The target is the alkaline proteinase inhibitor/outer membrane lipoprotein Omp19 domain-containing protein from Bradyrhizobium.

Target sequence: MAGTWSGAGSVTLDDGSSERIRCRATYHVGGPRMTMNLTCASDAYKFNLAADVQAEGSAVSGNWSESSRNVNGSLEGRGGGGNFQVVASAPGFNADISMRTSGNRQSVTIRADSQFRGANITLSK

Starting nanobody (VHH), numbered sequentially along the chain: QLQLVESGGGLVQAGGSMRLSCAASRNVEYDIMGWHRQAPGKQRELVAKILVGSIKYADSVKGRFTISRDNTKNTVYLQMNSLKVEDTAVYYCAAAELFGREPYWGQGTQVTVSS

In silico complex, binder last:
Amino acid sequence: MAGTWSGAGSVTLDDGSSERIRCRATYHVGGPRMTMNLTCASDAYKFNLAADVQAEGSAVSGNWSESSRNVNGSLEGRGGGGNFQVVASAPGFNADISMRTSGNRQSVTIRADSQFRGANITLSK
Amino acid sequence: QLQLVESGGGLVQAGGSMRLSCAASRNVEYDIMGWHRQAPGKQRELVAKILVGSIKYADSVKGRFTISRDNTKNTVYLQMNSLKVEDTAVYYCAAAELFGREPYWGQGTQVTVSS
């Protein structure tokens, strides 16, 4: 999982519209700790995401931020072996995040109840 | 908290032009900004919206209306050209935070197009 990943996906809004994005992610893994930096962009969207998570068994917790919009929040859920099911939270915002990693390929699915409704991202290294 | 204040409405002859302004109380560069309108007896409808570099228009105003913004003034504009009597409505500015559930609305500005 550690290293630099790149790929593409789509972002969906509450009106059903979607737009293609390109992404680059860097993971650093140290024992039960993982940090992530994810930059995604399109003509309409720019995301600069960071996360810092800790594992205790299969339980996962941590913090996330999006610096373009100065949003900060928490992450909680379950995971291991590059597979995660977590909830990202901030005031007035919740998103379910599913991540699956297989070899040099990773898929990320996000579902939210905000103007941002979700994203599907495929990464490879 | 986000506050939106519209201005620039009024009376204009058919075929004329008018520019509406929406001043935001903070930076809105990464928010979904838009203009909606409500004619008497009708439901509020989307006119135009802008998110960074992505712009969408209602079919009824394409080619006549232009949405734009000045991020240094936290202001969004609606330039309305070739106005028709059917464009008569209260025009509302809206802002939707990408990670928020409910949009913020201004109080509206009346546009009246006379024949």

All structures and outcomes here come from a structure prediction model, and none has been tested by experiment.

The first mutant carries S54->G in the nanobody's CDR2 and is a poorer predicted binder than the starting design, which remains the baseline. S54 rests against the target's A44. Glycine removes that side chain and may also loosen the loop, but the mutant cannot be placed reliably on the target, so its contacts are unknown.

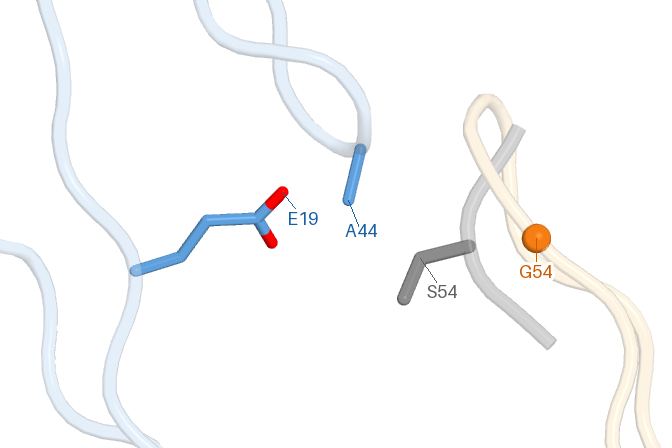
S54->G near the target's E19 and A44, with the old side chain in gray, the new in orange and target residues in blue, as in every close-up. Dashes in these pictures mark polar contacts in a single prediction; the text goes by what most predictions agree on, which may be fewer bonds.

One position earlier, G53->R is predicted to stabilize the complex greatly. The glycine offers only a backbone hydrogen bond to the backbone of the target's D43. Arginine keeps that bond, lies against D43 and forms a salt bridge with it, while the binder's V52 also comes into contact with D43. The gain probably comes from giving an acidic target loop both a complementary charge and more surface to meet. This mutant becomes the baseline.

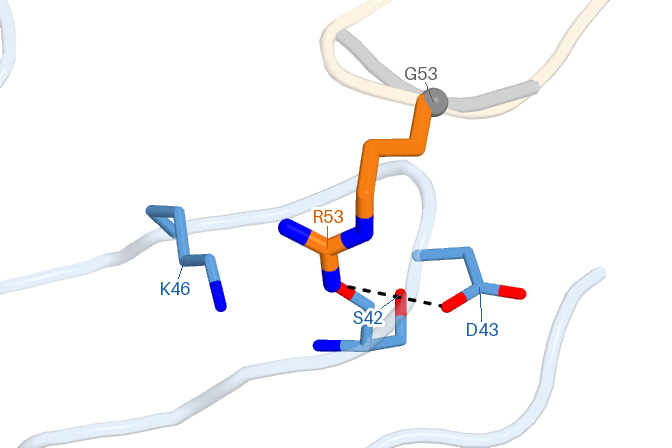
G53->R beside the target's S42, D43 and K46.

With R53 in place, S54->G is tried again and is predicted to destabilize the complex. Position 54 loses its contact with the target's A44 and finds no lasting replacement, and the binder's V52 parts from the target's D43. Even a small side chain, it seems, can help position its neighbors. The serine stays.

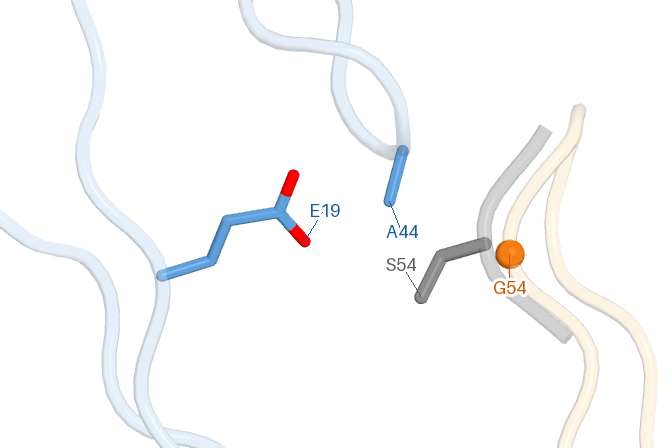
S54->G in the R53 background, with the target's E19 and A44.

In CDR3, G100->T gives a far poorer predicted binder. The backbone of G100 hydrogen bonds to the backbone of the target's Q115, whereas the mutant has no dependable modelled placement to inspect. One plausible explanation is that the loop needs glycine's small size or unusual backbone angles, neither of which a beta-branched threonine readily supplies.

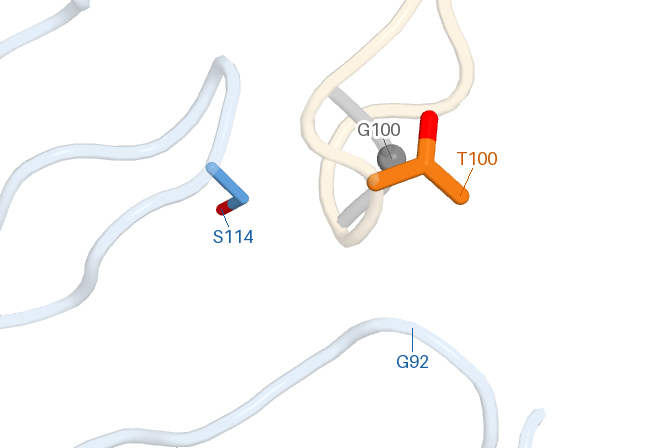
G100->T with the target's G92 and S114.

The neighboring mutation F99->Y leaves predicted binding about the same. F99 sits among the target's F47, V71, F93 and F116, alongside E66 and R69. Tyrosine adds a hydrogen bond to E66 but no longer touches F47 or F116, so a polar gain may be offsetting a loss of aromatic packing. The baseline keeps phenylalanine.

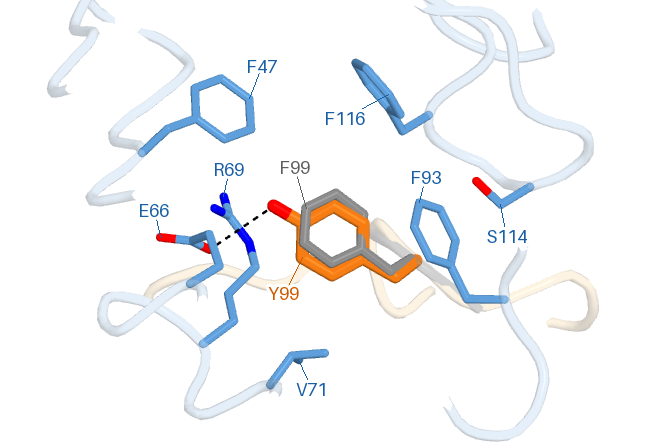
F99->Y among the target's F47, E66, R69, V71, F93 and F116.

Reversing a CDR2 charge with R53->E is predicted to destabilize the complex. The salt bridge, packing and backbone hydrogen bond with the target's D43 all disappear, and glutamate only grazes the adjacent A44. The binder's V52 loses D43 as well. Repulsion between the two carboxylates likely adds to the cost of removing arginine.

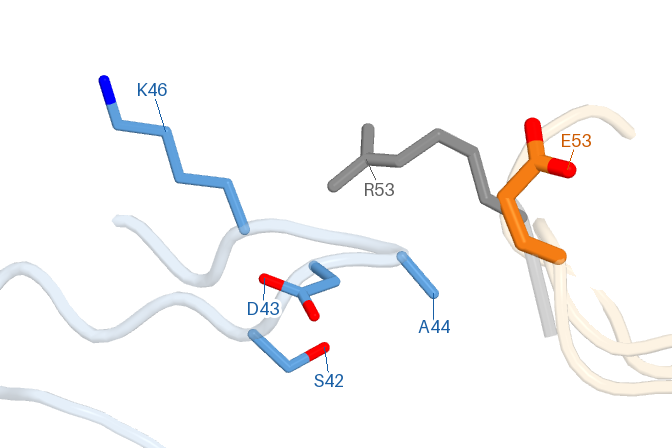
R53->E near the target's S42, D43, A44 and K46.

The CDR3 mutant R101->Y is a poorer predicted binder than the baseline. R101 forms a salt bridge with the target's D113 and a hydrogen bond to that residue's backbone. Tyrosine retains only the hydrogen bond from its own backbone to the target's Q115. Because the main-chain contact survives, the loss points to the charged side chain as the useful feature.

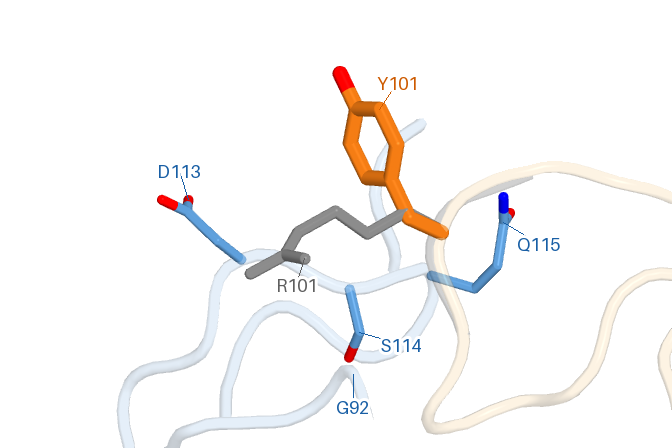
R101->Y with the target's G92, D113, S114 and Q115.

The same exchange in CDR2, R53->Y, is predicted to destabilize the complex. Tyrosine merely brushes the target's D43, without the salt bridge or backbone hydrogen bond, and the binder's V52 again loses contact with D43. Glycine, glutamate and tyrosine all trail arginine here, which suggests that bulk alone is insufficient and that a long, positive side chain suits this spot. R53 is retained.

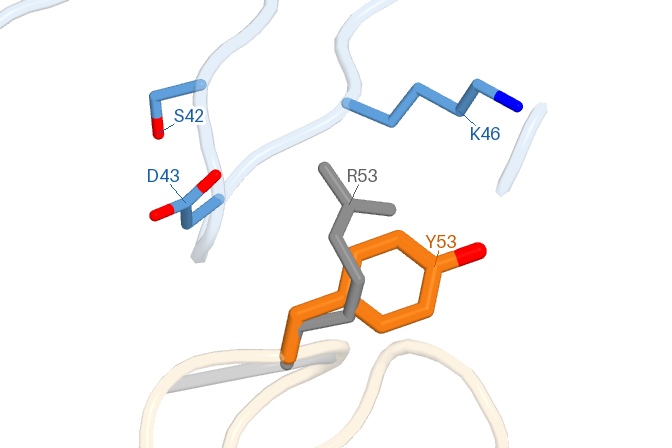
R53->Y beside the target's S42, D43 and K46.

Near the end of CDR3, P103->Y yields a better predicted binder. Proline has no consistent contact with the target, but tyrosine reaches the target's Q115, a residue already engaged by the backbone of CDR3. An aromatic ring offers a broad face to a glutamine side chain, and this probably extends an existing patch of interface. Y103 joins R53 in the baseline.

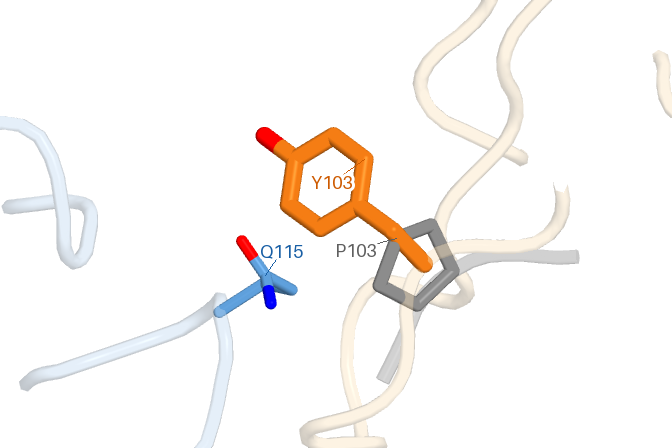
P103->Y and the target's Q115.

On this new baseline, F99->Y makes no appreciable difference to the predicted stability of the complex. Tyrosine again hydrogen bonds to the target's E66 and loses F47, although this time it keeps F116. The two backgrounds together suggest that the site accepts either ring and that an added hydrogen bond need not be a net gain. F99 stays.

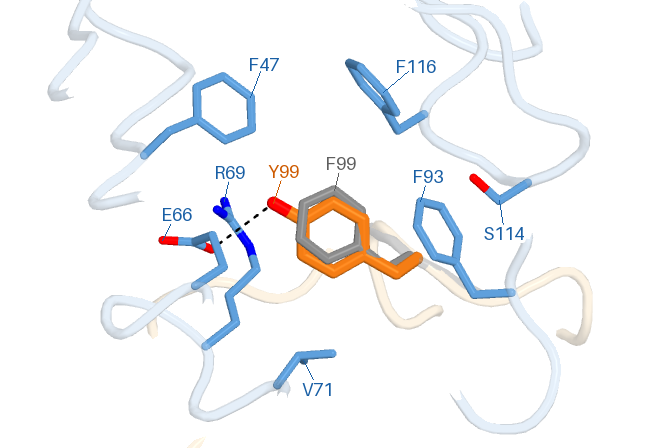
F99->Y in the Y103 background, among the target's F47, E66, R69, V71, F93 and F116.

Back in CDR2, L51->F is predicted to destabilize the complex severely. Leucine lies against the target's A44 and Y45. Phenylalanine keeps both and also reaches the target's L13, while the binder's F99 loses touch with the target's V71. The larger ring may shift how CDR3 seats, although the contacts alone do not explain so large a drop.

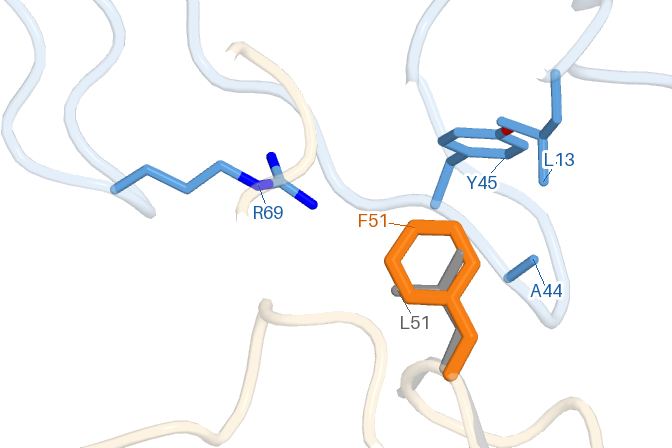
L51->F with the target's L13, A44, Y45 and R69.

At the same position, L51->R produces a much poorer predicted binder. Arginine contacts the target's L13, forms a salt bridge with D15 and hydrogen bonds to S17, but gives up leucine's contacts with A44 and Y45. The new polar interactions apparently cannot repay the lost packing and the cost of drawing a charge out of water. The baseline keeps L51.

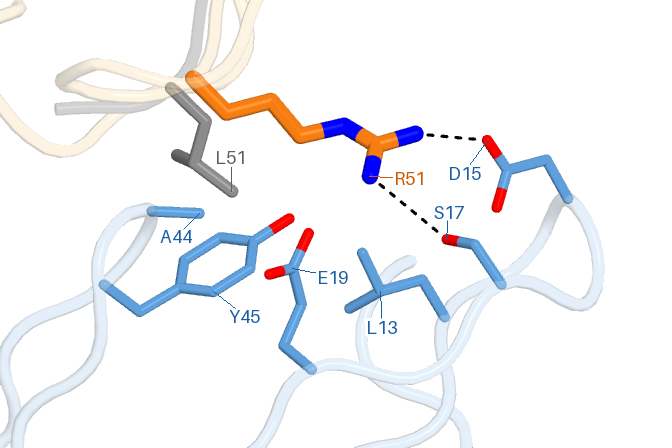
L51->R with the target's L13, D15, S17, A44 and Y45.

Next door, V52->E is predicted to stabilize the complex. Valine touches the target's D43 and A44, whereas glutamate lies against Y45 and forms a salt bridge with the target's R69. The surrounding contacts rearrange. The binder's R53 moves its backbone hydrogen bond from D43 to A44 and rests against A44, and its S54 gains Y45. Meanwhile, the binder's L51 and Y30 lose the target's A44 and K46, respectively. The benefit may come from the new charge pair, the reseated loop or both. E52 is carried forward with R53 and Y103.

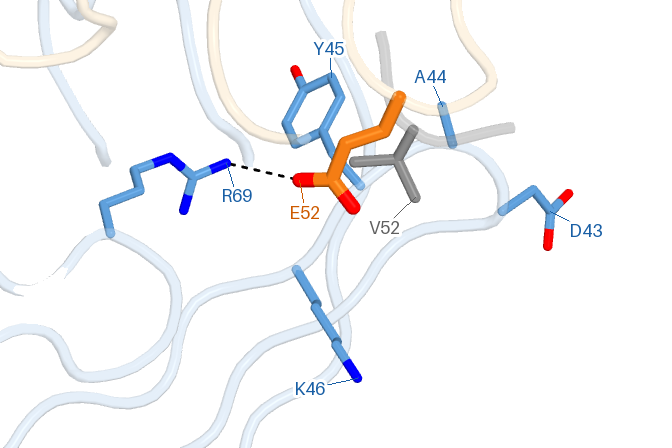
V52->E among the target's D43, A44, Y45, K46 and R69.

In CDR1, M33->V is essentially neutral for predicted binding. Neither methionine nor valine makes a persistent contact with the target, which fits a position with little direct role in the interface. The mutation is not kept.

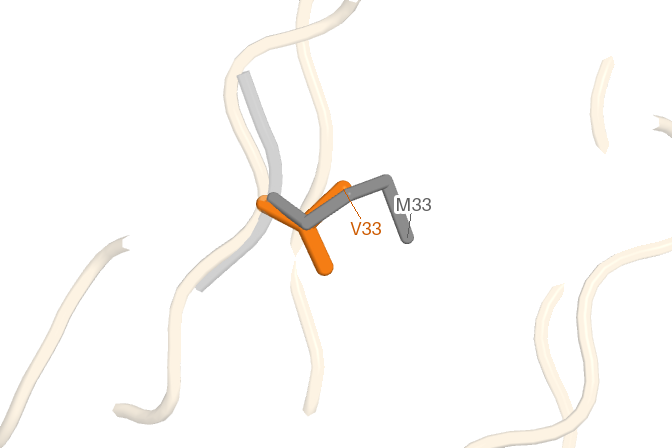
M33->V, with no target residue near enough to be drawn.

Another CDR1 mutant, Y30->D, is a poorer predicted binder. Y30 leans on the target's S68 and R69, and its backbone hydrogen bonds to R69. Aspartate preserves the interactions with R69 but loses S68, and it forms no salt bridge despite the nearby arginine. Opposite charges need suitable geometry to pair, and here tyrosine's reach appears to be worth more.

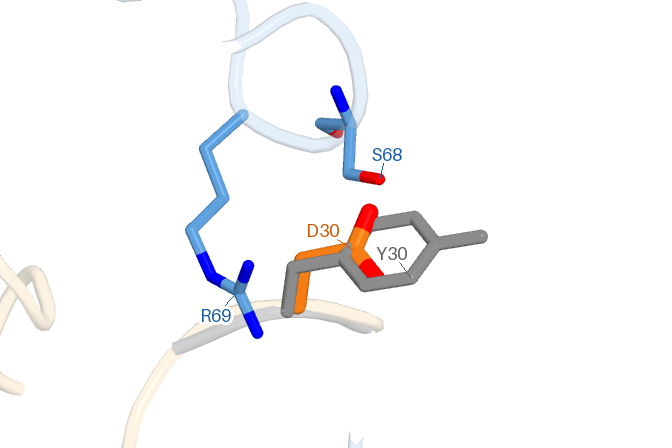
Y30->D beside the target's S68 and R69.

Within CDR3, L98->R is predicted to destabilize the complex greatly. Leucine nestles against the target's F47, R69, Q115 and F116. Arginine keeps backbone hydrogen bonds to S114 and F116, but loses that packing and the backbone bond to Q115. The disturbance spreads: the binder's Y30 loses its hydrogen bond to R69, E52 loses its salt bridge, and F99 separates from the target's F47. R69 instead pairs with the binder's D31 and sits close to the like charge of the binder's R26. A positive side chain seems to fit badly in a hydrophobic site bordered by a target arginine.

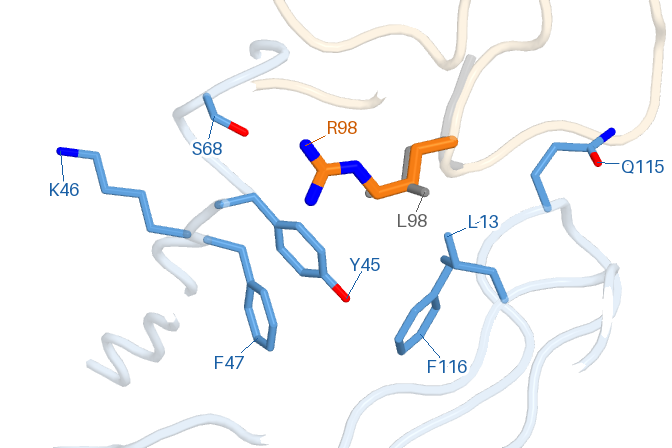
L98->R with the target's Y45, F47, Q115 and F116 among the surrounding residues.

In CDR2, the mutation L51->I gives a poorer predicted binder. Both isomers touch the target's Y45, so the contacts do not account for the difference. Isoleucine branches closer to the backbone and may fit less comfortably, which would agree with a preference for leucine's particular shape over phenylalanine and arginine too. The baseline is unchanged.

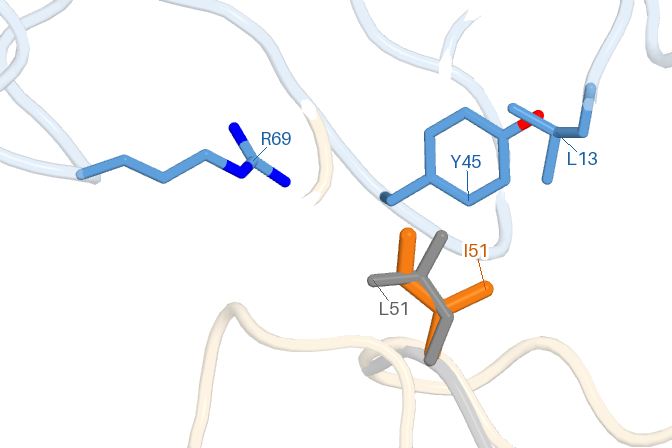
L51->I with the target's L13, Y45 and R69.

The best design of the series combines V52->E, G53->R and P103->Y. It is a far better predicted binder than the starting nanobody, and its interface is modelled with confidence.

Final sequence: QLQLVESGGGLVQAGGSMRLSCAASRNVEYDIMGWHRQAPGKQRELVAKILERSIKYADSVKGRFTISRDNTKNTVYLQMNSLKVEDTAVYYCAAAELFGREYYWGQGTQVTVSS

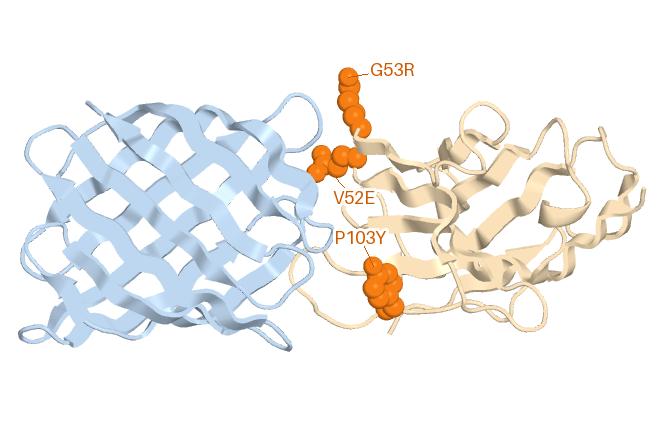
The whole final complex, with the target in pale blue, the binder in pale orange and the side chains that differ from the start as orange spheres.

Against this target, the predictions favor a CDR3 that combines hydrophobic packing with backbone hydrogen bonds. The binder's L98 and F99 cover the patch formed by the target's F47, F93 and F116, with leucine strongly preferred to arginine at 98 and either phenylalanine or tyrosine accepted at 99. The backbones of L98, G100 and R101 bond to the target's S114 to F116 segment, and glycine at 100 appears to suit that arrangement. Around this core, arginine at 101 pairs with the target's D113, and tyrosine at 103 adds contact with the target's Q115.

In CDR2, the predictions favor leucine at 51, glutamate at 52 and serine at 54, all against the target's Y45, with the glutamate also pairing with the target's R69. Arginine is the best residue tried at 53, although those comparisons precede E52, and in the final design its steady partner on the target is A44 instead of D43. The binder's K49 and K56 form salt bridges with the target's acidic D14 and D15 loop, but no mutant tests their value. In CDR1, tyrosine at 30 is favored against the target's S68 and R69, while position 33 accepts methionine or valine.

The changes to avoid, by these predictions, are arginine in place of either interface leucine, a larger or differently branched side chain at 51, threonine at 100, glycine at 54, aspartate at 30, and the loss of arginine at 53 or 101. Added charge is favored where it meets an opposite charge on the target while leaving the hydrophobic core in place.